Fitting a nanobody to an antibiotic biosynthesis monooxygenase

How does a binder cover oily side chains when charged ones sit close by? Burying hydrocarbon is usually favorable, while taking water away from a charge is costly unless a partner replaces it. This site on an antibiotic biosynthesis monooxygenase from Gammaproteobacteria presents both kinds of surface across its helices and strands.

Target sequence: MLGIVAVLQAQAGKGDALAAEMNKIAAEVRKEEGNHAYNVHQSLDDKDVVMIYEQYTDQAALEAHRENMKGLGGGLKDLLAGRPDVKLFQLAQ

Starting nanobody: QVQLQESGGGLVQAGGSLRLSCAASGTISSRNVMGWYRQAPGKEREFVATILSSGFSSYADSVKGRFTISRDNAKNTVYLQMNSLKPEDTAVYYCAVFYFDTFGIDGETDYWGQGTQVTVSS

Predicted complex (target, then binder):
């Protein structure tokens, strides 16, 4: 089980719009067979910072997700201030 | 922007070993996955191994215990040590550099090498 934490910096004043767009994307990502979580969070300290928590079965599920995202992210370029900071985790058991 | 050059392929007898290398030119600091994929004639390209800058690595089940991926972050170079080679390991091996998660925005293009042939004779 792979976990992902993605931290997204919105352009100034666009945090609410970014969170809304990520919730639309989340609905499509949850349809992926290998997705177990895609949860959108907005920072309590800075509304222009959004965090996504994601979970995938394995590497193959993550590769399928990467392919699906190519068609979903078109509305993000005008909302993001840069490429999200993304960290990958393995479920510790 | 990023160019990948593989080396170390060749012909080897079953049970032998090869070490593949792939050096990335250009800036890859935001692309934190380096990996190896392979394509045998008439088959789709398949995952072999990936490694993060931290050293965390993942392997296809078919190569676990025989192949070892490693990485030199200072040289932006990834290696694949292939031991106990079998005829079914015969393929073109491709180096790749990419983000392990994407958002469908510009600048997320995966980079691929031209491939290096590995041939394992029985």
């Amino acid at each position: 089980m792979l976990g992902i934490v993605a931290v997204l910096q919105a352009q100034a004043g666009k945090g609410d719009a970014l969170a809304a767009e990520m919730n639309k994307i989340a609905a499509e990502v949850r349809k992926e067979e290998g997705n177990h979580a895609y949860n959108v969070h907005q920072s309590l300290d800075d509304k222009d910072v959004v965090m996504i928590y994601e979970q995938y079965t394995d590497q193959a599920a993550l590769e399928a997700h990467r392919e699906n995202m190519k068609g979903l992210g078109g509305g993000l370029k005008d909302l993001l201030a840069g490429r999200p900071d993304v960290k990958l985790f393995q479920l510790a058991q | 922007q990023v160019q990948l050059q593989e080396s170390g392929g060749g012909l080897v007898q079953a049970g032998g070993s090869l070490r593949l290398s792939c050096a990335a030119s250009g800036t890859i600091s935001s692309r934190n996955v380096m990996g190896w994929y392979r394509q045998a004639p008439g088959k789709e390209r398949e995952f072999v191994a990936t490694i993060l800058s931290s050293g965390f690595s993942s392997y296809a089940d078919s190569v676990k215990g025989r192949f070892t991926i490693s990485r030199d972050n200072a040289k932006n170079t990834v290696y694949l040590q292939m031991n106990s080679l079998k005829p079914e390991d015969t393929a073109v091996y491709y180096c790749a550099v990419f983000y392990f998660d994407t958002f469908g925005i510009d600048g997320e293009t995966d980079y691929w090498g031209q491939g290096t042939q590995v041939t394992v004779s029985s």

All structures here are modeled, so read every effect on binding as a prediction rather than a measurement. Numbering runs sequentially along each chain, not by an antibody scheme, and substitutions are always in the binder.

1. If Gly104→Ile + Asp106→Gly is made in CDR3, binding is likely to be better. Gly104 only grazes the target, whereas Ile104 rests against target Ala6 and Pro84, plausibly burying more nonpolar surface. Position 106 remains peripheral. The pose shifts, and binder Arg31 gains a salt bridge to target Asp85. Both substitutions carry forward.

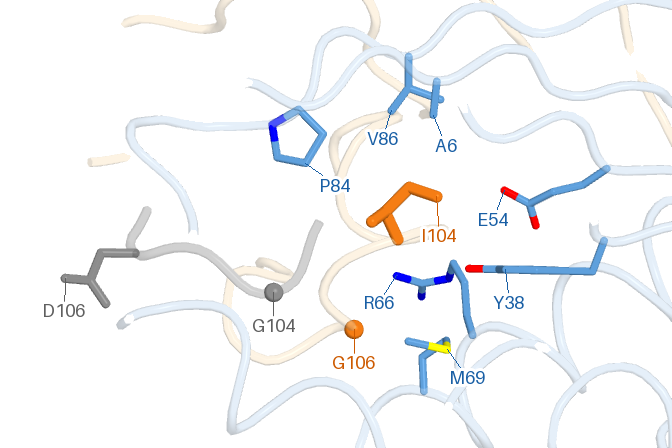
Gly104→Ile + Asp106→Gly near target Ala6, Arg66 and Pro84, with the old binder overlaid on the new pose, old side chains gray, new ones orange and target residues blue. Here and below, any dashes link polar atoms that lie close in one sampled model; the text follows the consensus of the predictions, so the two can differ.

2. The predicted effect of Ser58→His + Asp101→Ser + Phe103→Ile is strongly unfavorable. Beforehand, Ser58 touches target Gln59, Asp101 pairs with target Arg83, and Phe103 lies against target Ile4, Leu62, Arg66 and Leu88. The candidate has no reliable pose, leaving the cause open.

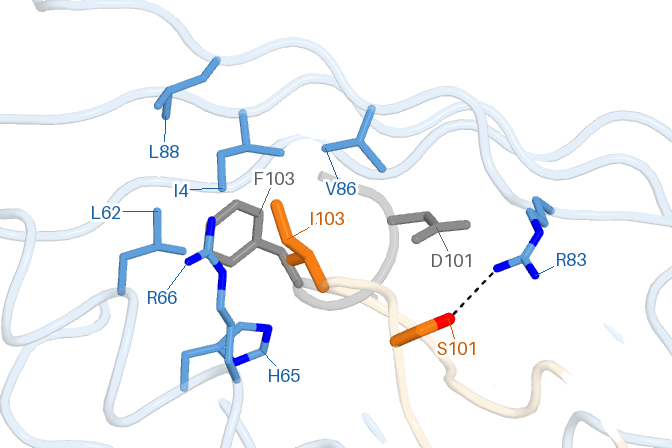
Phe103→Ile and Asp101→Ser near target Ile4, Leu62, Arg83 and Leu88.

3. With Asp101→Ser + Ile105→Leu in place, predicted binding stays about level. Serine trades the salt bridge to target Arg83 for a hydrogen bond, and Leu105 reaches target Leu76 as well as Pro84. The charge at 101 seems dispensable, but neither substitution is kept.

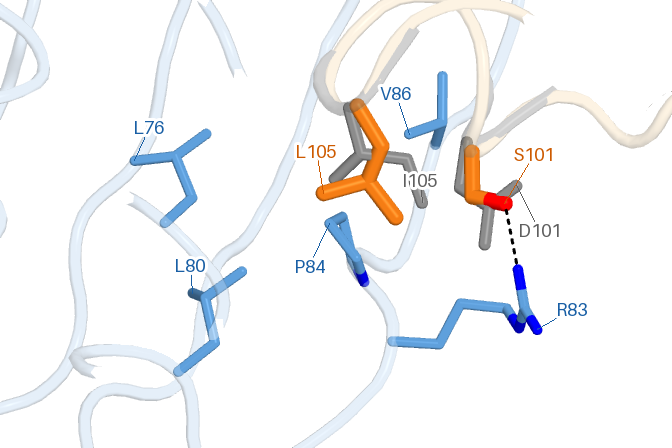
Ile105→Leu and Asp101→Ser near target Leu76, Arg83 and Pro84.

4. Next comes Ser58→His + Asp101→Ser, predicted to bind far more loosely than the best design so far. No dependable pose emerges. Since Ser101 is tolerated in candidate 3, suspicion falls on the larger histidine beside target Gln59.

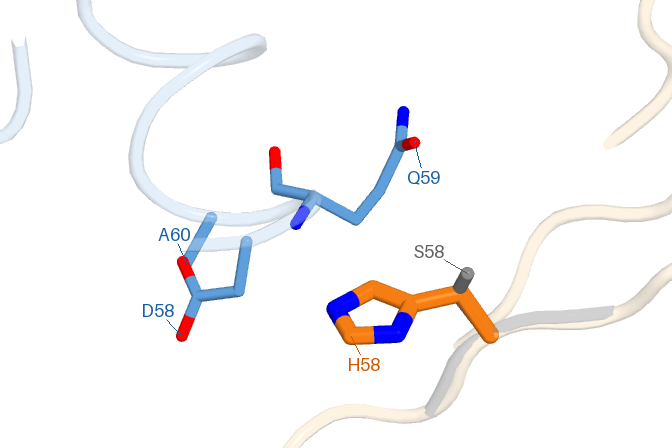
Ser58→His overlaid on the earlier pose, near target Asp58, Gln59 and Ala60.

5. Ser58→His + Tyr99→His pushes predicted binding sharply downward. Tyr99 only brushes target Arg83 beforehand, and the new contacts cannot be placed with confidence. His58 is again the shared suspect.

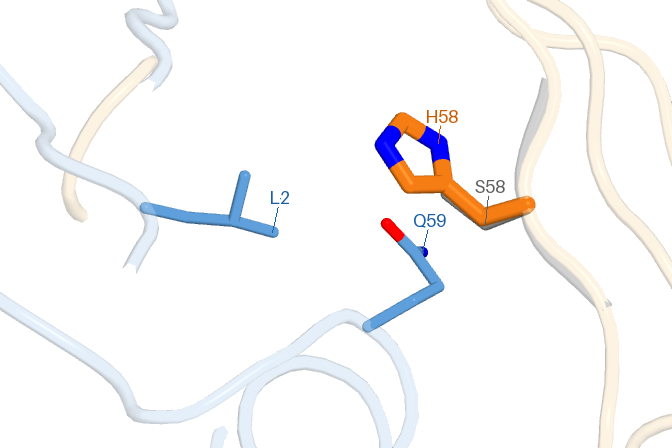
Ser58→His overlaid on the earlier pose, near target Leu2 and Gln59.

6. If Arg31→Tyr + Phe56→Tyr is made, binding is likely to be poorer. In CDR1, Tyr31 replaces a like-charge encounter with target Lys87 with a hydrogen bond, but gives up the salt bridge to target Asp85. In CDR2, Tyr56 loses most of its contact with target Gln90. Either loss could matter.

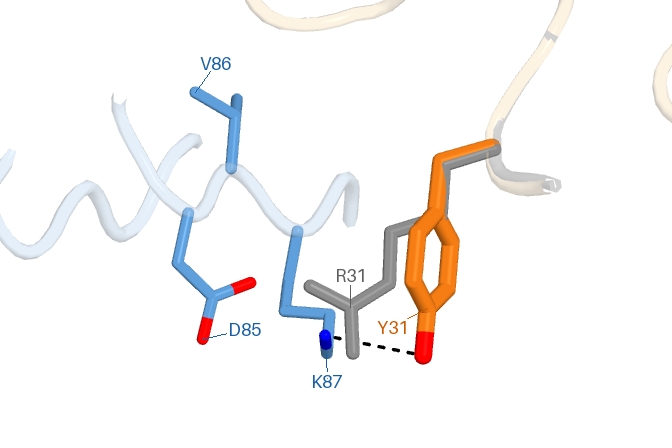
Arg31→Tyr near target Asp85, Val86 and Lys87.

7. The computed effect of Leu52→Tyr + Phe98→Ile + Asp101→Ser is favorable. Tyr52 in CDR2 keeps leucine's contact with target Leu88 and adds packing and a hydrogen bond to target Gln59. Ile98 still meets target Arg66, and Ser101 hydrogen-bonds to target Arg83. Tyrosine's combination of ring and hydroxyl is an appealing explanation, though it is not isolated. All three carry forward.

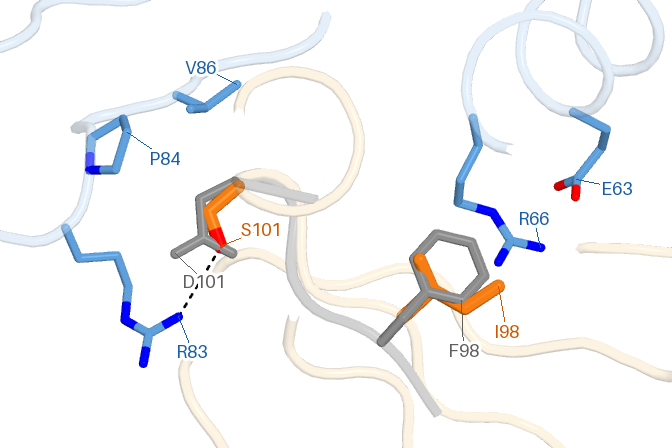
Asp101→Ser and Phe98→Ile near target Glu63, Arg66 and Arg83.

8. The candidate is now Ile104→Lys + Glu108→Asp, a far looser predicted binder, with no trustworthy pose. Ile104 sits among target Ala6, Leu8, Pro84 and Val86, where burying a charge would probably be costly. Shortening Glu108 might also disturb its salt bridge to target Arg83.

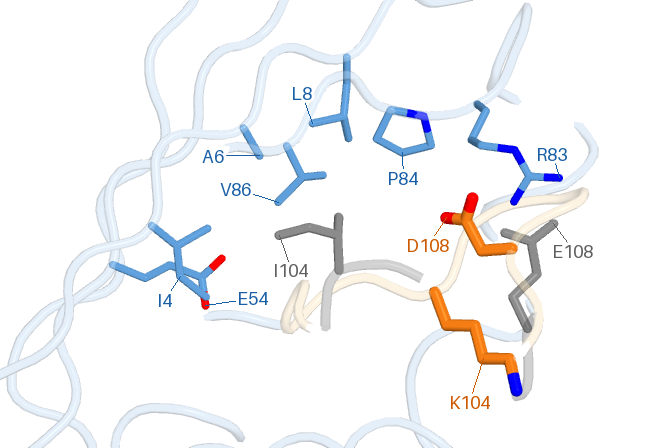
Ile104→Lys + Glu108→Asp overlaid on the earlier pose, near target Ala6, Leu8 and Arg83.

9. Basically, Phe103→Ile + Thr109→Asp pushes predicted binding upward. Ile103 retains the contacts with target Leu62, Arg66 and Leu88 and the backbone hydrogen bond to target His65, while adding target Ile4. Asp109 forms a salt bridge with target Arg83, which threonine hardly reaches. Shape and charge may both contribute, and both substitutions are kept.

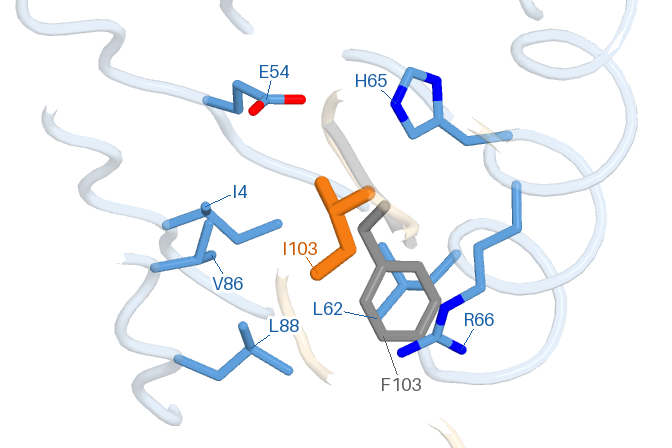
Phe103→Ile near target Ile4, Leu62, His65 and Leu88.

10. If Ser58→His + Phe100→Lys + Ile105→Leu is made, binding is likely to be much poorer. His58 hydrogen-bonds to target Gln59 and Gln90, and Leu105 moves from target Pro84 to Leu76 and Leu80. However, the pose shifts, position 100 loses target Val86, and binder Arg31 loses its salt bridge.

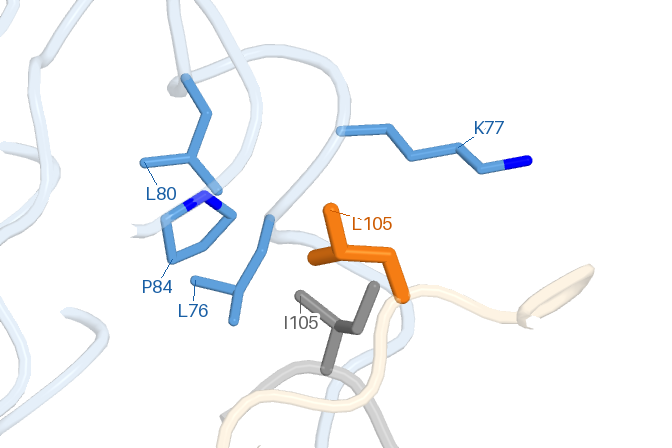
Ile105→Leu near target Leu76, Leu80 and Pro84.

11. The predicted effect of Ser58→His + Phe100→Lys is strongly unfavorable. The pose moves again, with the same losses at binder positions 100 and 31, so the damage does not require Leu105.

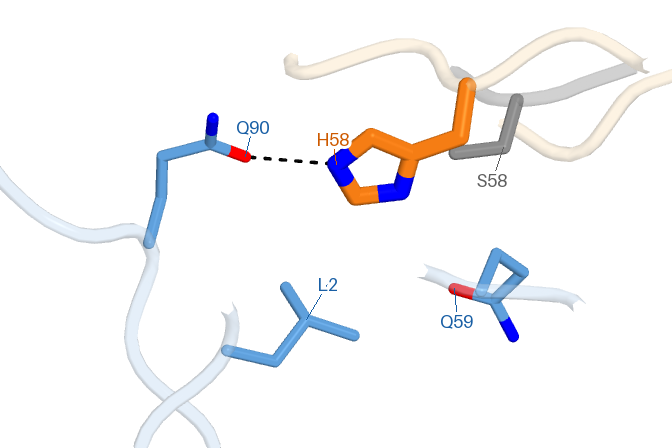
Ser58→His near target Leu2, Gln59 and Gln90.

12. With Phe100→Lys + Ile105→Leu in place, modeled binding falls. Lys100 still touches target Val86 and Leu88, but probably suits these oily residues less than a ring does, and binder Arg31 again loses its salt bridge. The drop is milder than in candidate 10, which differs only by His58, so histidine adds its own penalty.

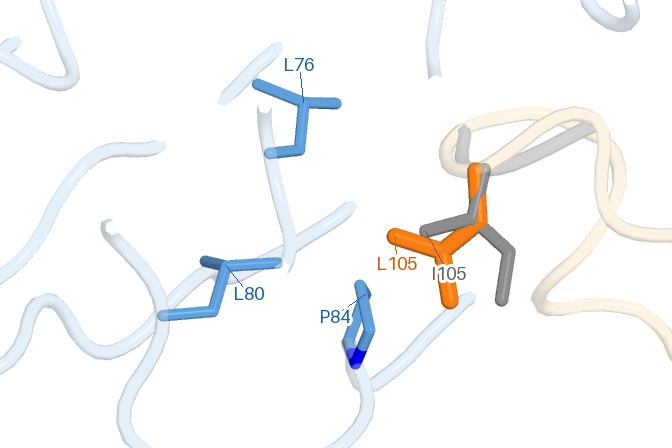
Ile105→Leu beside target Leu76, Leu80 and Pro84.

13. Here it is Tyr99→His + Ile105→Leu + Glu108→Asp, predicted to bind about as tightly as the best design so far. His99 hydrogen-bonds to target Arg83, Leu105 adds target Leu76, and Asp108 pairs with target Lys77, while binder Ile104 loses target Leu8. The additions bring no clear net gain, and the candidate is set aside.

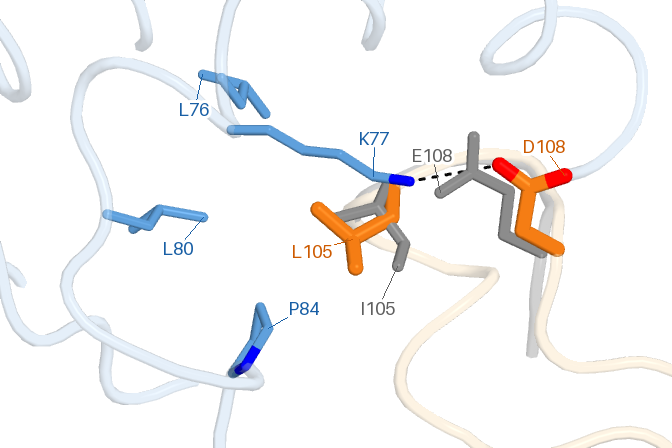
Ile105→Leu and Glu108→Asp near target Leu76, Lys77 and Pro84.

14. Ser29→Thr + Ile98→Asp drives expected binding steeply downward, leaving no reliable pose. Ser29 is marginal to the interface, whereas Ile98 lies against target Arg66. Aspartate might look like a natural partner for arginine, but nonpolar packing may matter more here.

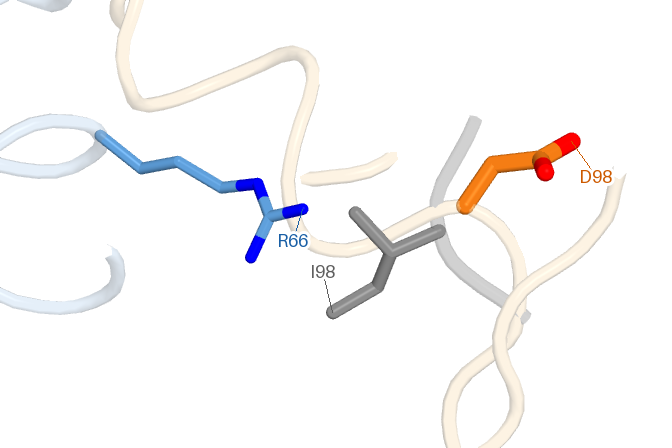
Ile98→Asp overlaid on the earlier pose, beside target Arg66.

15. If Ser58→Lys + Ser101→Asp is made, binding is likely to be much poorer. The pose is too uncertain to interpret. Earlier designs accommodate Asp101 beside target Arg83, so the long lysine near target Gln59 is the likelier cause.

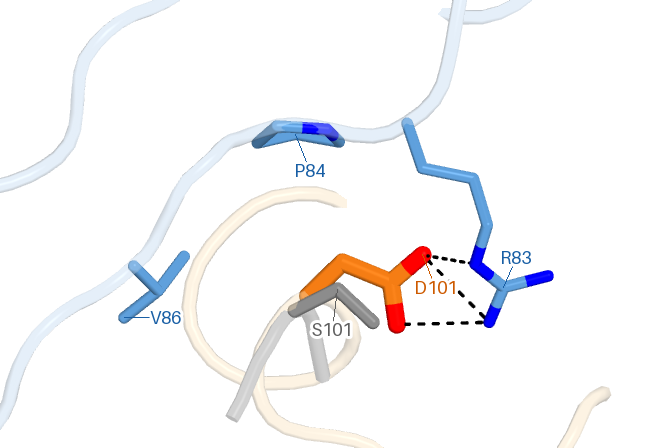
Ser101→Asp near target Arg83, Pro84 and Val86.

16. The modeled effect of Ser58→His + Thr102→Ser is unfavorable. His58 gains a hydrogen bond to target Gln90, while Ser102 loses threonine's hydrogen bond to target Arg66. With histidine present, the cost of changing position 102 is unclear.

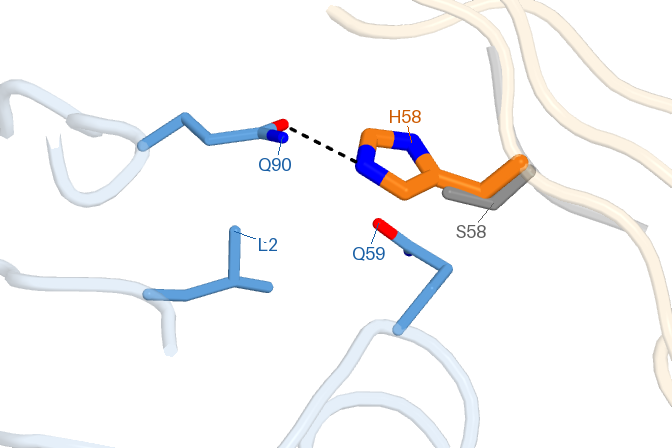
Ser58→His beside target Leu2, Gln59 and Gln90.

17. With Ser57→Thr + Tyr99→Asp in place, predicted binding falls sharply. Position 57 has no stable target contact either way. Asp99 exchanges tyrosine's packing against target Arg83 for a salt bridge, and binder Asp110 pairs with target Arg66. Losing the ring may hurt, but the contacts do not explain so large a drop.

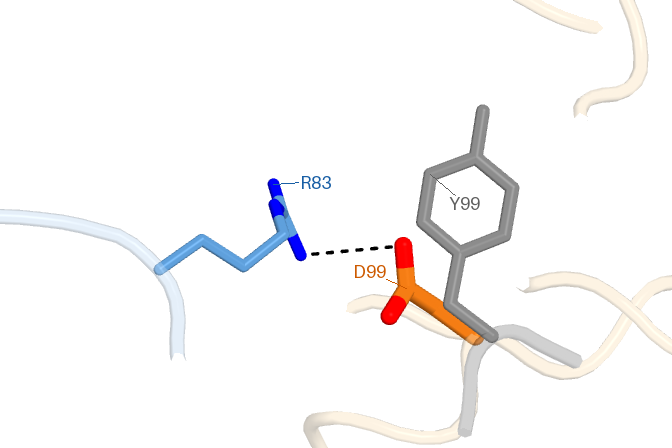
Tyr99→Asp beside target Arg83.

18. Under evaluation next is Thr50→Tyr + Ile98→Trp, a far looser predicted binder than the best design so far. Tyr50 adds a hydrogen bond to target Glu63, and Trp98 stays against target Arg66. Yet binder Tyr52 loses its packing with target Gln59, as does binder Ile103 with target Leu88, suggesting that the added bulk disturbs the fit.

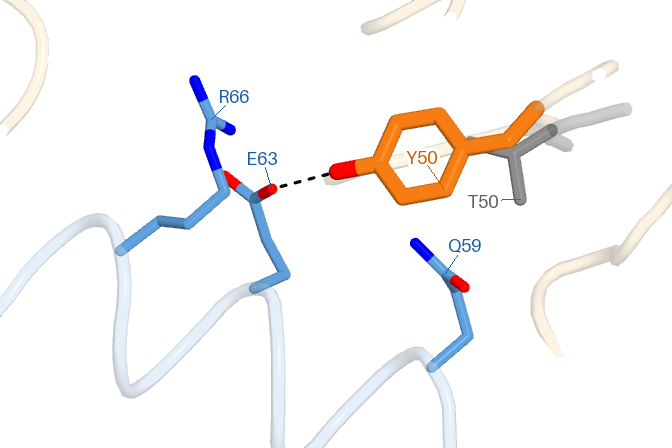
Thr50→Tyr near target Gln59, Glu63 and Arg66.

19. Basically, Ser30→Asn + Phe100→Lys pushes predicted binding far downward. Position 30 has little contact before or after. Lys100 hydrogen-bonds to the backbone of target Val86, but the pose shifts, and binder Tyr52 and Ile98 lose their packing with target Gln59 and Arg66, respectively. Lysine is again the probable cause.

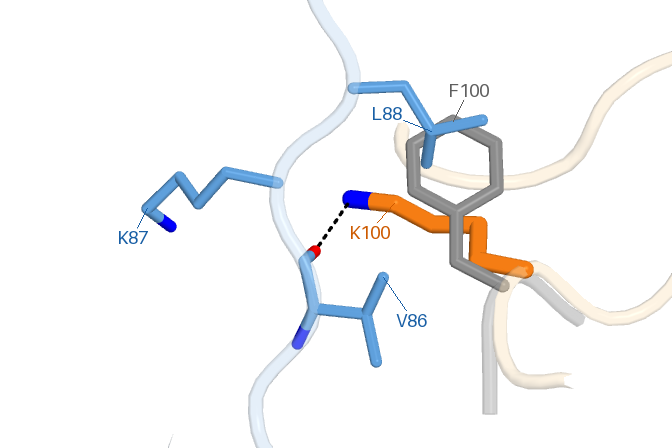
Phe100→Lys near target Val86, Lys87 and Leu88.

The best design overall is candidate 9, carrying Leu52→Tyr + Phe98→Ile + Asp101→Ser + Phe103→Ile + Gly104→Ile + Asp106→Gly + Thr109→Asp. It is predicted to bind far better than the starting nanobody, with a confidently modeled interface.

Final sequence: QVQLQESGGGLVQAGGSLRLSCAASGTISSRNVMGWYRQAPGKEREFVATIYSSGFSSYADSVKGRFTISRDNAKNTVYLQMNSLKPEDTAVYYCAVIYFSTIIIGGEDDYWGQGTQVTVSS

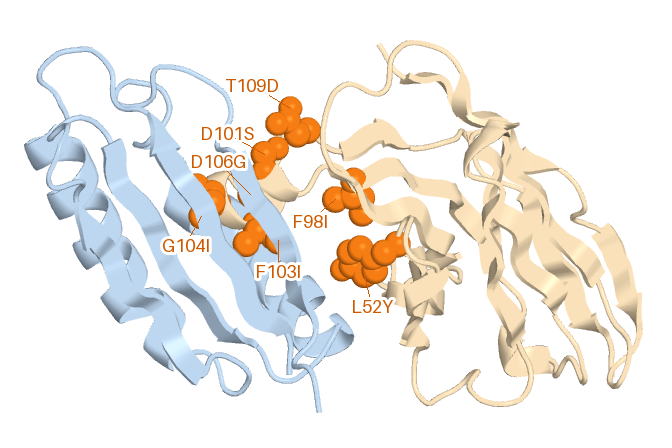
The whole final complex, with the target pale blue, the binder pale orange and side chains that differ from the start as orange spheres.

So what does this target want? The predictions favor a hydrophobic CDR3 against its strands and neighboring residues: Phe100 on target Val86 and Leu88, Ile103 among target Ile4, Leu62 and Leu88, and Ile104 on target Ala6, Leu8 and Pro84. Binder position 105 appears to accept isoleucine or leucine.

Around that core, they favor salt bridges from binder Arg31 to target Asp85 and from binder Asp109 to target Arg83, with binder Tyr99 and Ser101 also resting against that arginine. Target Arg66 takes packing from binder Ile98 and a hydrogen bond from binder Thr102. The binder's Tyr52 and framework Tyr37 hydrogen-bond to target Gln59 and Glu63, respectively, and a small serine suits binder position 58.

The predictions disfavor binders with histidine or lysine at 58, lysine at 100 or 104, aspartate at 98 or 99, or large rings at 50 and 98 together. Most of these are inferences from combined substitutions. Across the candidates, a new hydrogen bond or salt bridge is no guarantee of better predicted binding, especially when existing packing is lost.